A nanobody against a Fur family regulator from Dyadobacter

The surface covered by the nanobody consisted of helices and adjoining loops on a Fur family transcriptional regulator from Dyadobacter sp. 50-39. Arginines and lysines lay there alongside aromatic and small residues.

Target sequence: MIQMIPTEISRTPVNAAQSVLVGKLRAYCHANNLRRHPKREMIVETLQSLAQGATADHLWELIYQRGPKISFAGLYYSLNWLIAAGFVEKQGQGKQMTVYRARL

Starting nanobody: QVQLVESGGGLVQAGGSLRLSCAASGRTDGIDVMGWFRQAPGKEREFVAAIDWSGGGPYYADSVKGRFTISRDNAKNTVYLQMNSLKPEDTAVYYCAAEADSGDDDEHYFTDYWGQGTQVTVSS

Here is the predicted structure of the unmutated complex.
């Protein structure tokens, strides 16, 4: 393994604690015989670094700037899967913009 | 290219049921996830339900959990949305959506494919 070069999208090591939540996600998938989803891992890593969370549009832009292309529907699919699995929570009702936050 | 065709929408009384279908055709081998979104007039399109092609369990928006059930028929490349205990708040155009890998050699892009939508109207 090349220790000094991340194998994932980030061009700068922006979150030194990313491995905690991503590690929990990987363990969850392993325990439930689910394949890894790098998109979902990137989403939890990004949200973990955002204390105030993000709207879906903001999150999509942040991921897009990091390199990999994720579809708009795919982002919502991944977010809602992560909510169902207990890794993400959403806030906001009715006409307010929904904010997504990592569940630590 | 993937084509999605929805069917099964209509008018129903509150408390009633409808079953939506979405048939996928074309280059379906790249599909990763299929599911449903809905949009009421003047509102943002919202996630309803999805099912992973890799066998991950179905998952639902909180507003429909326990009332709606998504399922798939692998032989027909079709997903279904069984909608029970319908409420006026469920009134919307329902869109089937698939996320698929583009298959480009140098770049992997995930592309959305959308059906044209089917109207569901729940009267009180």
């Amino acid at each position: 393994m090349i220790q000094m070069i991340p194998t994932e999208i980030s061009r700068t090591p922006v979150n030194a604690a990313q491995s905690v939540l991503v590690g929990k996600l990987r363990a969850y998938c392993h325990a439930n015989n689910l394949r890894r989803h790098p998109k979902r891992e990137m989403i939890v890593e990004t949200l973990q670094s955002l204390a105030q969370g993000a709207t879906a549009d903001h999150l999509w832009e942040l991921i897009y700037q990091r390199g990999p292309k994720i579809s708009f529907a795919g982002l919502y699919y991944s977010l809602n899967w992560l909510i169902a699995a207990g890794f993400v929570e959403k806030q906001g009702q009715g006409k307010q913009m929904t904010v997504y936050r990592a569940r630590l | 290219q993937v084509q999605l065709v929805e069917s099964g929408g209509g008018l129903v009384q509150a408390g009633g049921s409808l079953r939506l279908s979405c048939a996928a055709s074309g280059r379906t081998d790249g599909i990763d996830v299929m599911g449903w979104f809905r949009q009421a007039p003047g509102k943002e399109r919202e996630f309803v339900a999805a099912i992973d092609w890799s066998g991950g369990g179905p998952y639902y928006a909180d507003s429909v959990k326990g009332r709606f059930t998504i399922s798939r028929d692998n032989a027909k490349n079709t997903v279904y949305l069984q909608m029970n205990s319908l409420k006026p708040e469920d009134t919307a155009v329902y869109y089937c959506a698939a996320e698929a890998d583009s298959g480009d050699d140098d770049e992997h892009y995930f592309t959305d494919y959308w059906g044209q939508g089917t109207q569901v109207t729940v009267s009180s």

All structures were computed, and every effect on binding was a prediction drawn from the modelled interface, not a measurement. Numbering runs sequentially along each chain, without an antibody numbering scheme. Each candidate was made from, and compared with, the best design so far, called the parent. Swaps were always in the binder.

The first candidate combined D to E at position 32 in CDR1, D to Y at position 52 in CDR2 and T to F at position 111 in CDR3. The aspartates had formed salt bridges with the target's R35 and R40, respectively, while T111 grazed its S71. Predicted affinity fell sharply, and no reliable binding geometry emerged. Losing the R40 pairing may have contributed.

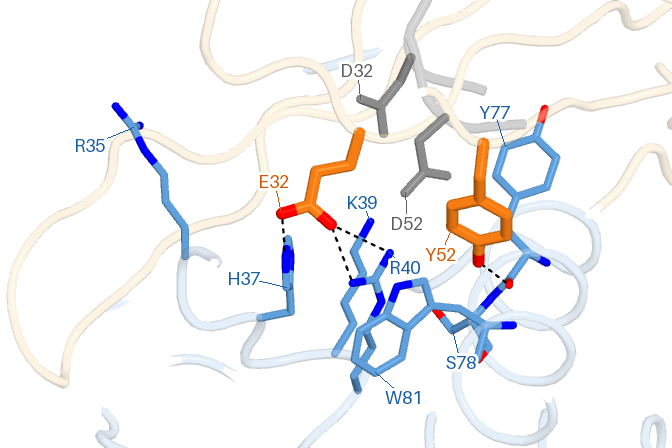
Positions 52 (D to Y) and 32 (D to E) near target R35 and R40, with old side chains gray, new ones orange and target residues blue. These views use one predicted model apiece and draw its polar contacts as dashes; the discussion ignores those that don't recur across predictions.

Next came G to D at position 56, where the CDR2 glycine had brushed the target's L34. Predicted affinity fell. The aspartate lay against target L34 and W81 and paired with R40, so the contacts did not explain the loss; the loop may have needed glycine's flexibility.

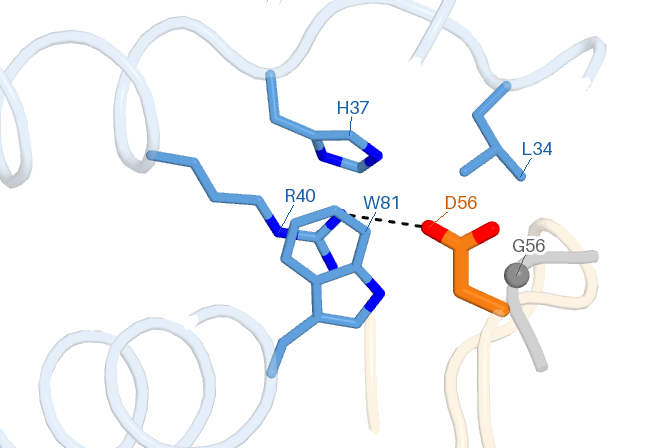
G to D at position 56, with target L34, R40 and W81.

Y to N at position 59 replaced a CDR2 ring that had rested on the target's Y77, N80 and W81. The result was a drop in predicted affinity. Asparagine only skimmed N80, W81 and A84, and was probably too short to cover this patch.

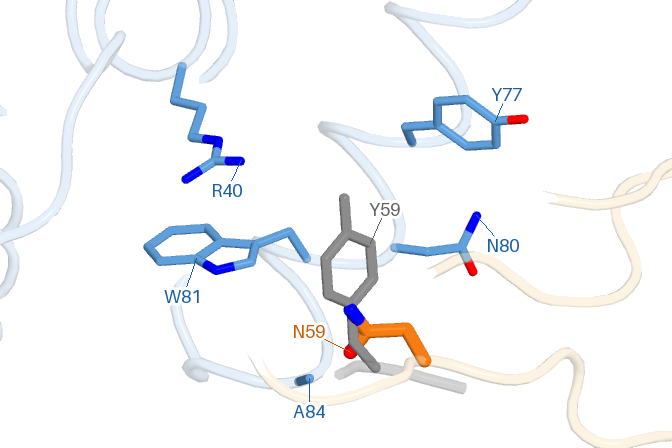
Y to N at position 59, with target Y77, N80 and W81.

Y to W at position 59 exchanged the same ring on that patch. Predicted affinity rose, and this candidate became the parent. Tryptophan kept the packing and added a hydrogen bond to the backbone of target Y77, plausibly because its indole offers both a broad face and an NH donor.

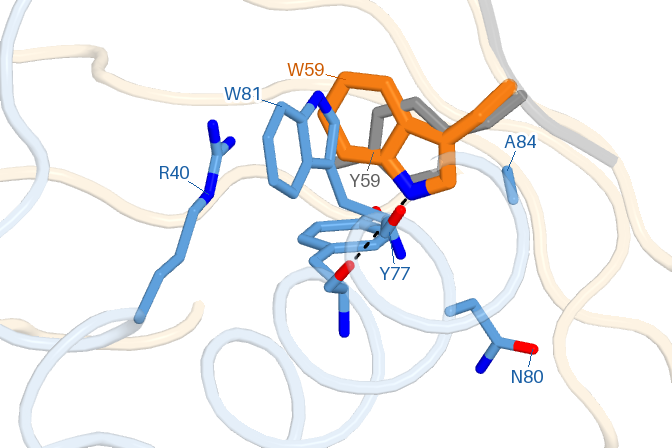
Y to W at position 59, with target Y77, N80 and W81.

A to F at position 97 altered a CDR3 residue whose backbone had hydrogen-bonded to the target's Y77. A steep fall in predicted affinity followed, with the complex left uncertain. A phenyl ring probably could not fit where the target's tyrosine came so close to the main chain.

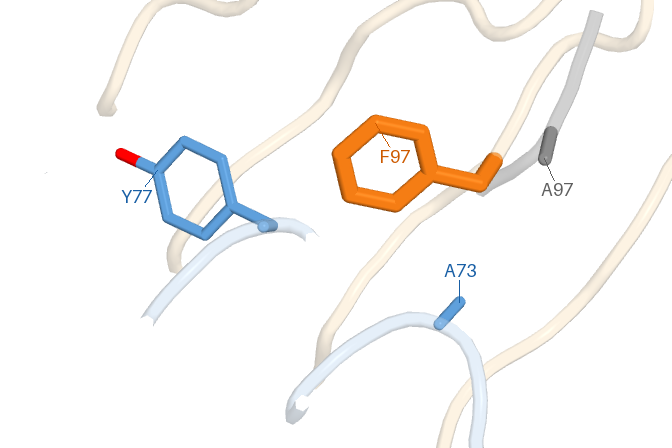
A to F at position 97, with target A73 and Y77.

Another candidate carried only D to Q at position 52, the salt-bridge partner of target R40. Predicted affinity plunged, and the binder could not be placed with confidence. Glutamine is polar but neutral and longer, which suggested that aspartate's charge, its compact shape or both mattered.

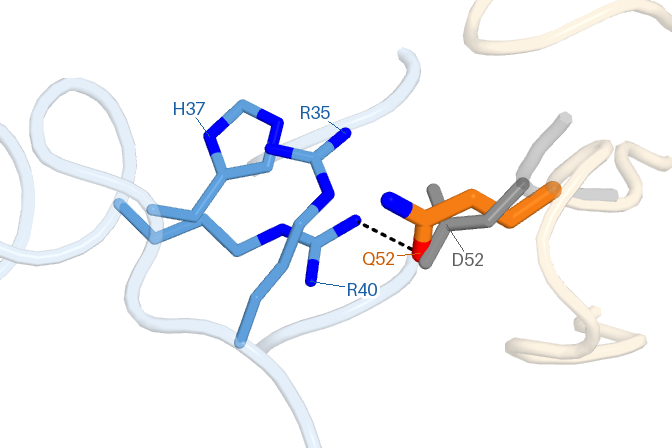
D to Q at position 52, with target R35, H37 and R40.

D to Y at position 32 was then paired with D to W at position 52. In the parent, D32 bridged to the target's R35 and K39, and D52 to its R40. Predicted affinity fell far, leaving no dependable model of the complex. Two charges had given way to bulky rings, and their effects could not be separated.

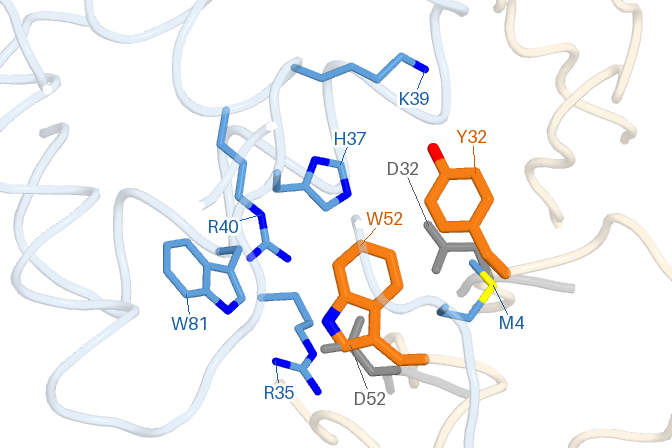
D to W at position 52 and D to Y at position 32, with target R35, K39 and R40.

F to Y at position 110 added a hydroxyl to a CDR3 ring lying against the target's K39. This raised predicted affinity, and the swap was kept. The tyrosine stayed on K39 while its backbone gained a hydrogen bond to that of target K69. Since this bond did not involve the hydroxyl, the benefit may have come from a shift in the loop.

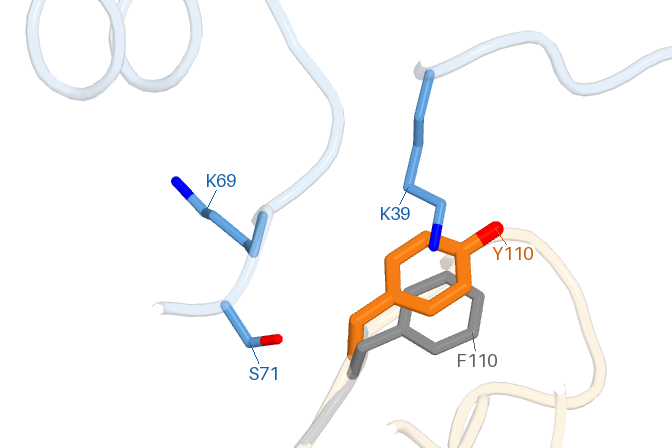
F to Y at position 110, with target K39, K69 and S71.

Within CDR1, D to N at position 32 accompanied V to Y at position 33. D32 had paired with the target's K39, and V33 had leaned on its Y77. Predicted affinity dropped heavily, and no credible arrangement was found. Crowding beside Y77 was a possible cause, as was the lost charge.

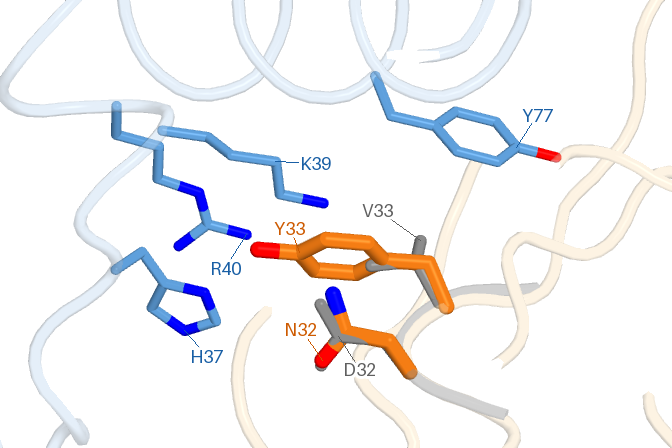
V to Y at position 33 and D to N at position 32, overlaid on the parent's pose with target K39 and Y77.

The next candidate joined V to T at position 33, S to E at position 54 in CDR2 and A to L at position 100 in CDR3. V33 had touched the target's Y77, S54 had grazed its R35, and A100 had no regular partner. Predicted affinity rose, and all three swaps passed into the parent. Threonine, shaped much like valine, stayed on Y77, while E54 and L100 made no lasting contact. The binder's D112 traded its hydrogen bond to target S71 for packing. These contacts offered no clear reason for the gain.

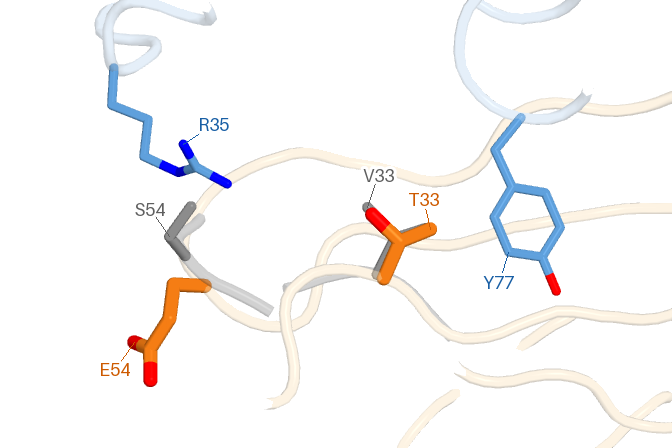
V to T at position 33 and S to E at position 54, with target R35 and Y77.

W to Y at position 59 came with Y to N at position 109 and T to Y at position 111. W59 had covered the target's Y77, N80 and W81, Y109 had rested on its K69, and T111 had brushed its S71. Predicted affinity held about level, so the parent stayed. Y59 kept the packing and hydrogen-bonded to target R40 instead of the Y77 backbone, while N109 and Y111 made only glancing contact. Small gains and losses may have cancelled.

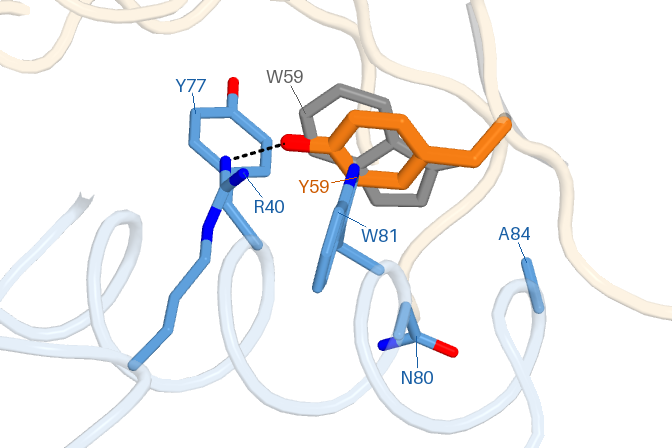
W to Y at position 59, with target R40, Y77, N80 and W81.

W to R at position 59 was tried alone, replacing the indole that lay on the same patch and bonded to its backbone. Predicted affinity was essentially unchanged, and tryptophan was retained. Arginine preserved the bond to target Y77 and the packing on N80 and W81, despite nearing the like-charged R40. Elsewhere, binder E99 gained packing on Y77 and D112 regained its bond to S71. A long side chain with a flat, hydrogen-donating end could apparently stand in for the ring.

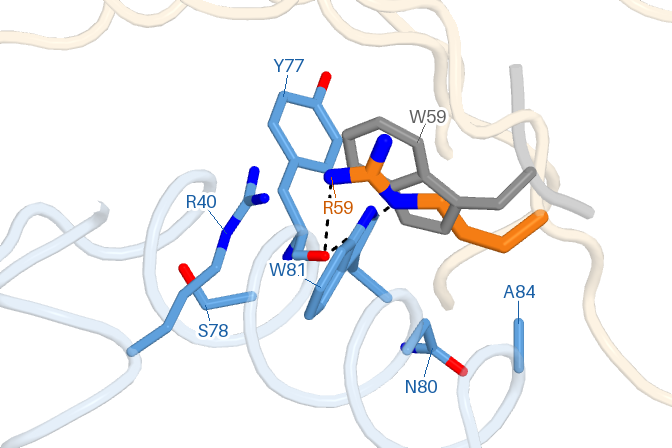
W to R at position 59, with target R40, Y77, N80 and W81.

D to I at position 52 put a hydrocarbon in place of the acid paired with target R40. Predicted affinity declined. Isoleucine made only faint contact with target H37 and R40, and binder Y110 lost its backbone bond to K69. The missing salt bridge was a likely cause, though it did not explain why glutamine had fared even worse.

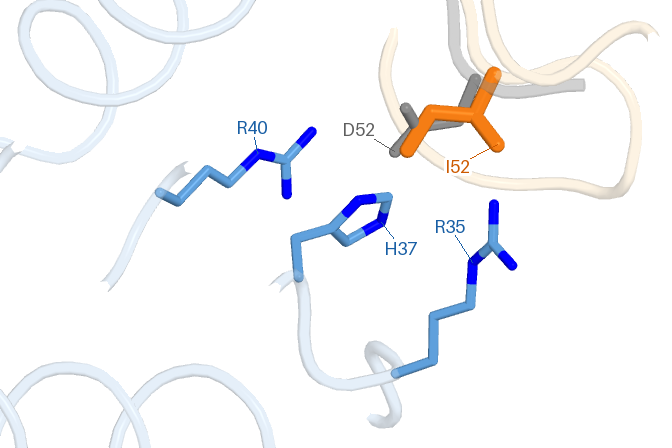
D to I at position 52, with target H37 and R40.

A further candidate carried D to P at position 32, A to M at position 50 in CDR2 and E to K at position 99 in CDR3. D32 had paired with the target's R35 and A50 had touched its Y77, while E99 engaged its K39, S71 and G74. Predicted affinity fell severely, with no trustworthy complex. Charge reversal opposite K39, bulk beside Y77 and a stiffened loop were all possible causes.

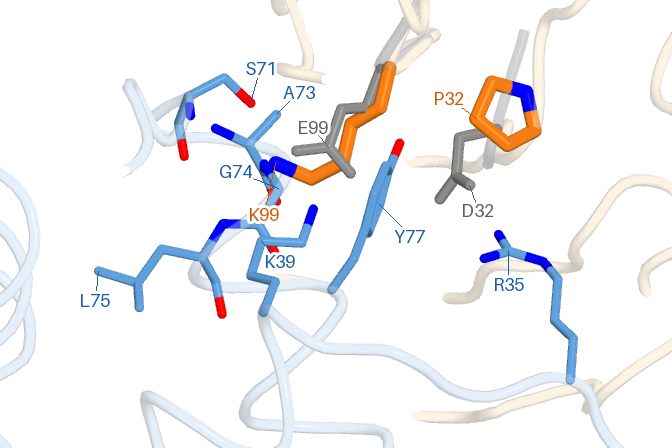
E to K at position 99 and D to P at position 32, overlaid on the parent's pose with target R35, K39 and S71.

D to F at position 52, G to A at position 56 and Y to F at position 110 were made together. D52 had bridged to the target's R40, G56 had skimmed its L34, and Y110 had contacted its K39, K69 and I70. The loss of predicted affinity was large, and the binder's placement was unresolved. Each position had already proved sensitive, so all three swaps may have contributed.

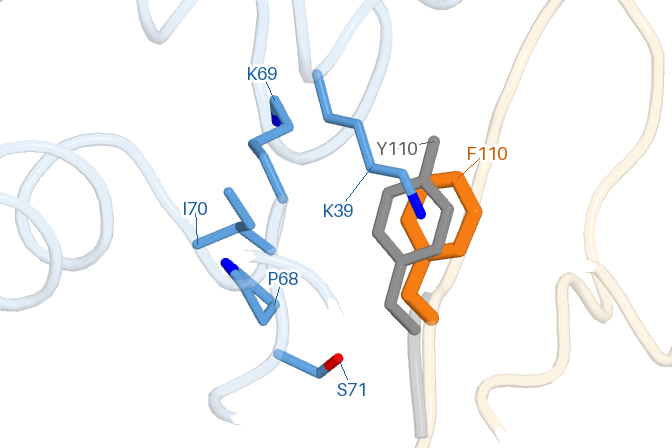
Y to F at position 110, with target K39, K69 and I70.

D to Y at position 32 returned, now with H to L at position 108 in CDR3. D32 had paired with the target's R35, and H108 had only brushed its P38, P68 and K69. Predicted affinity rose, making this the new parent. Y32 lay against target H37 and K39 and hydrogen-bonded to H37. L108 settled onto target P38, M42 and P68, a nonpolar patch suited to leucine, and formed a backbone bond with K69. Binder E99 gained packing on Y77 but lost its bond to S71, and Y110 ceased packing on K69. Neither swap could claim the gain alone, but the earlier setback with Y32 now seemed more likely due to W52.

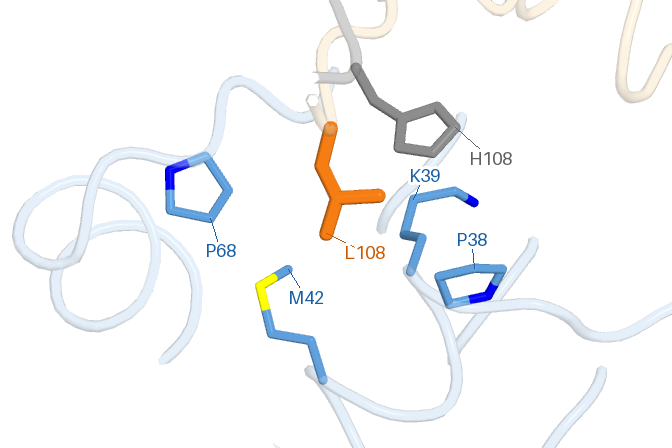
H to L at position 108, with target P38, M42 and P68.

Y to W at position 32 enlarged the ring that sat on the target's H37 and K39. Predicted affinity fell steeply. Tryptophan touched R35 and H37 but lacked both the hydrogen bond and the K39 contact, suggesting that tyrosine's shape and hydroxyl suited this site.

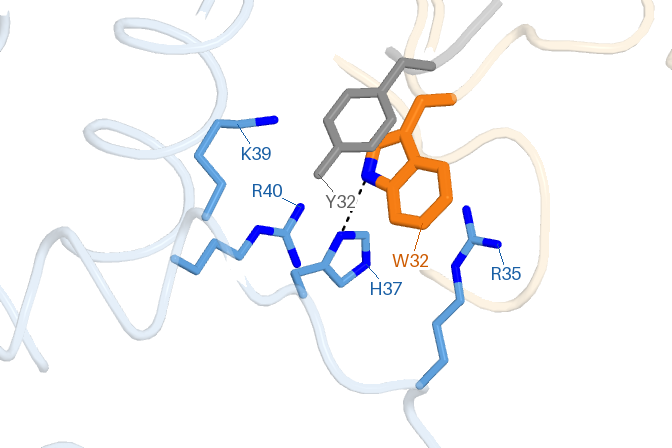
Y to W at position 32, with target R35, H37 and K39.

W to F at position 59 was combined with Y to I at position 110. W59 had engaged the target's Y77, N80 and W81, and Y110 its K39, K69 and I70. Here predicted affinity dropped a long way. F59 lay on N80, W81 and A84 but left Y77, I110 retained only K39, and binder Y32 lost its bond to H37. Hydrogen bonds had disappeared at both swapped positions, and either loss could have mattered.

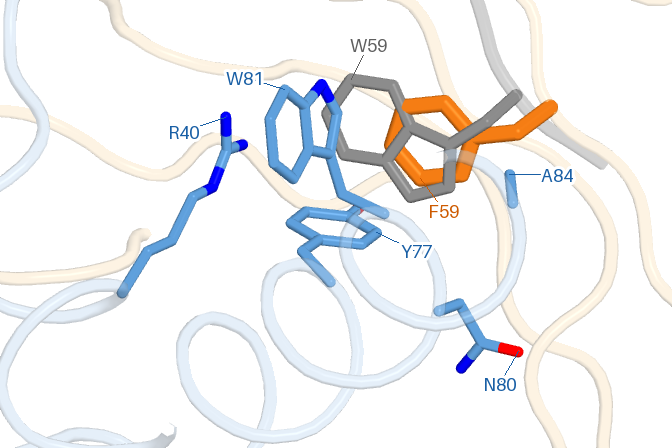
W to F at position 59, with target Y77, N80, W81 and A84.

The best design overall was the parent carrying Y32, T33, E54, W59, L100, L108 and Y110. Its predicted affinity stood far above that of the start, and in its confidently modelled interface E54 had come to pair with target R35.

Final nanobody: QVQLVESGGGLVQAGGSLRLSCAASGRTDGIYTMGWFRQAPGKEREFVAAIDWEGGGPWYADSVKGRFTISRDNAKNTVYLQMNSLKPEDTAVYYCAAELDSGDDDELYYTDYWGQGTQVTVSS

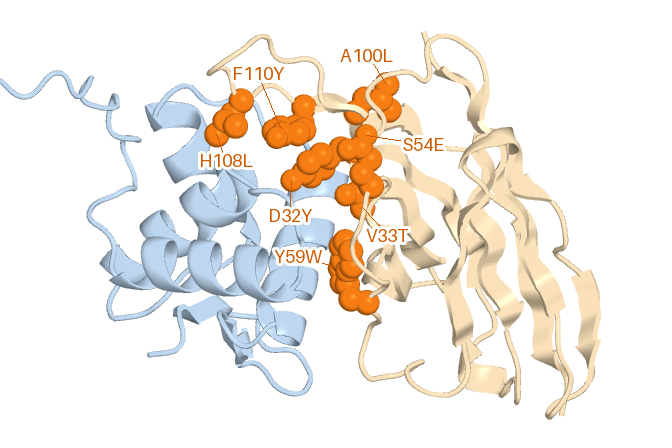
The whole final complex, with the target pale blue, the binder pale orange and side chains differing from the start as orange spheres.

Taken together, the predictions favored a close fit around the target's Y77, with small binder residues at positions 33, 35, 50 and 97. The framework aromatics F37, F47 and W114, never varied, covered the same helix. Position 59 did best with a large side chain able to donate a hydrogen bond. Opposite the target's basic residues, the predictions favored aspartate at 52 for R40, and the best design had glutamates at 99 for K39 and 54 for R35. It also placed tyrosine at 32 against H37, leucine at 108 on the nonpolar patch and tyrosine at 110 along K39, with backbone bonds from 108 and 110 to K69.

The predictions argued against replacing D52, enlarging A97, or putting asparagine at 59, tryptophan at 32 or aspartate at 56. Bulk at 33 or 50 and lysine at 99 were also suspect, although each was seen only in combination with other swaps.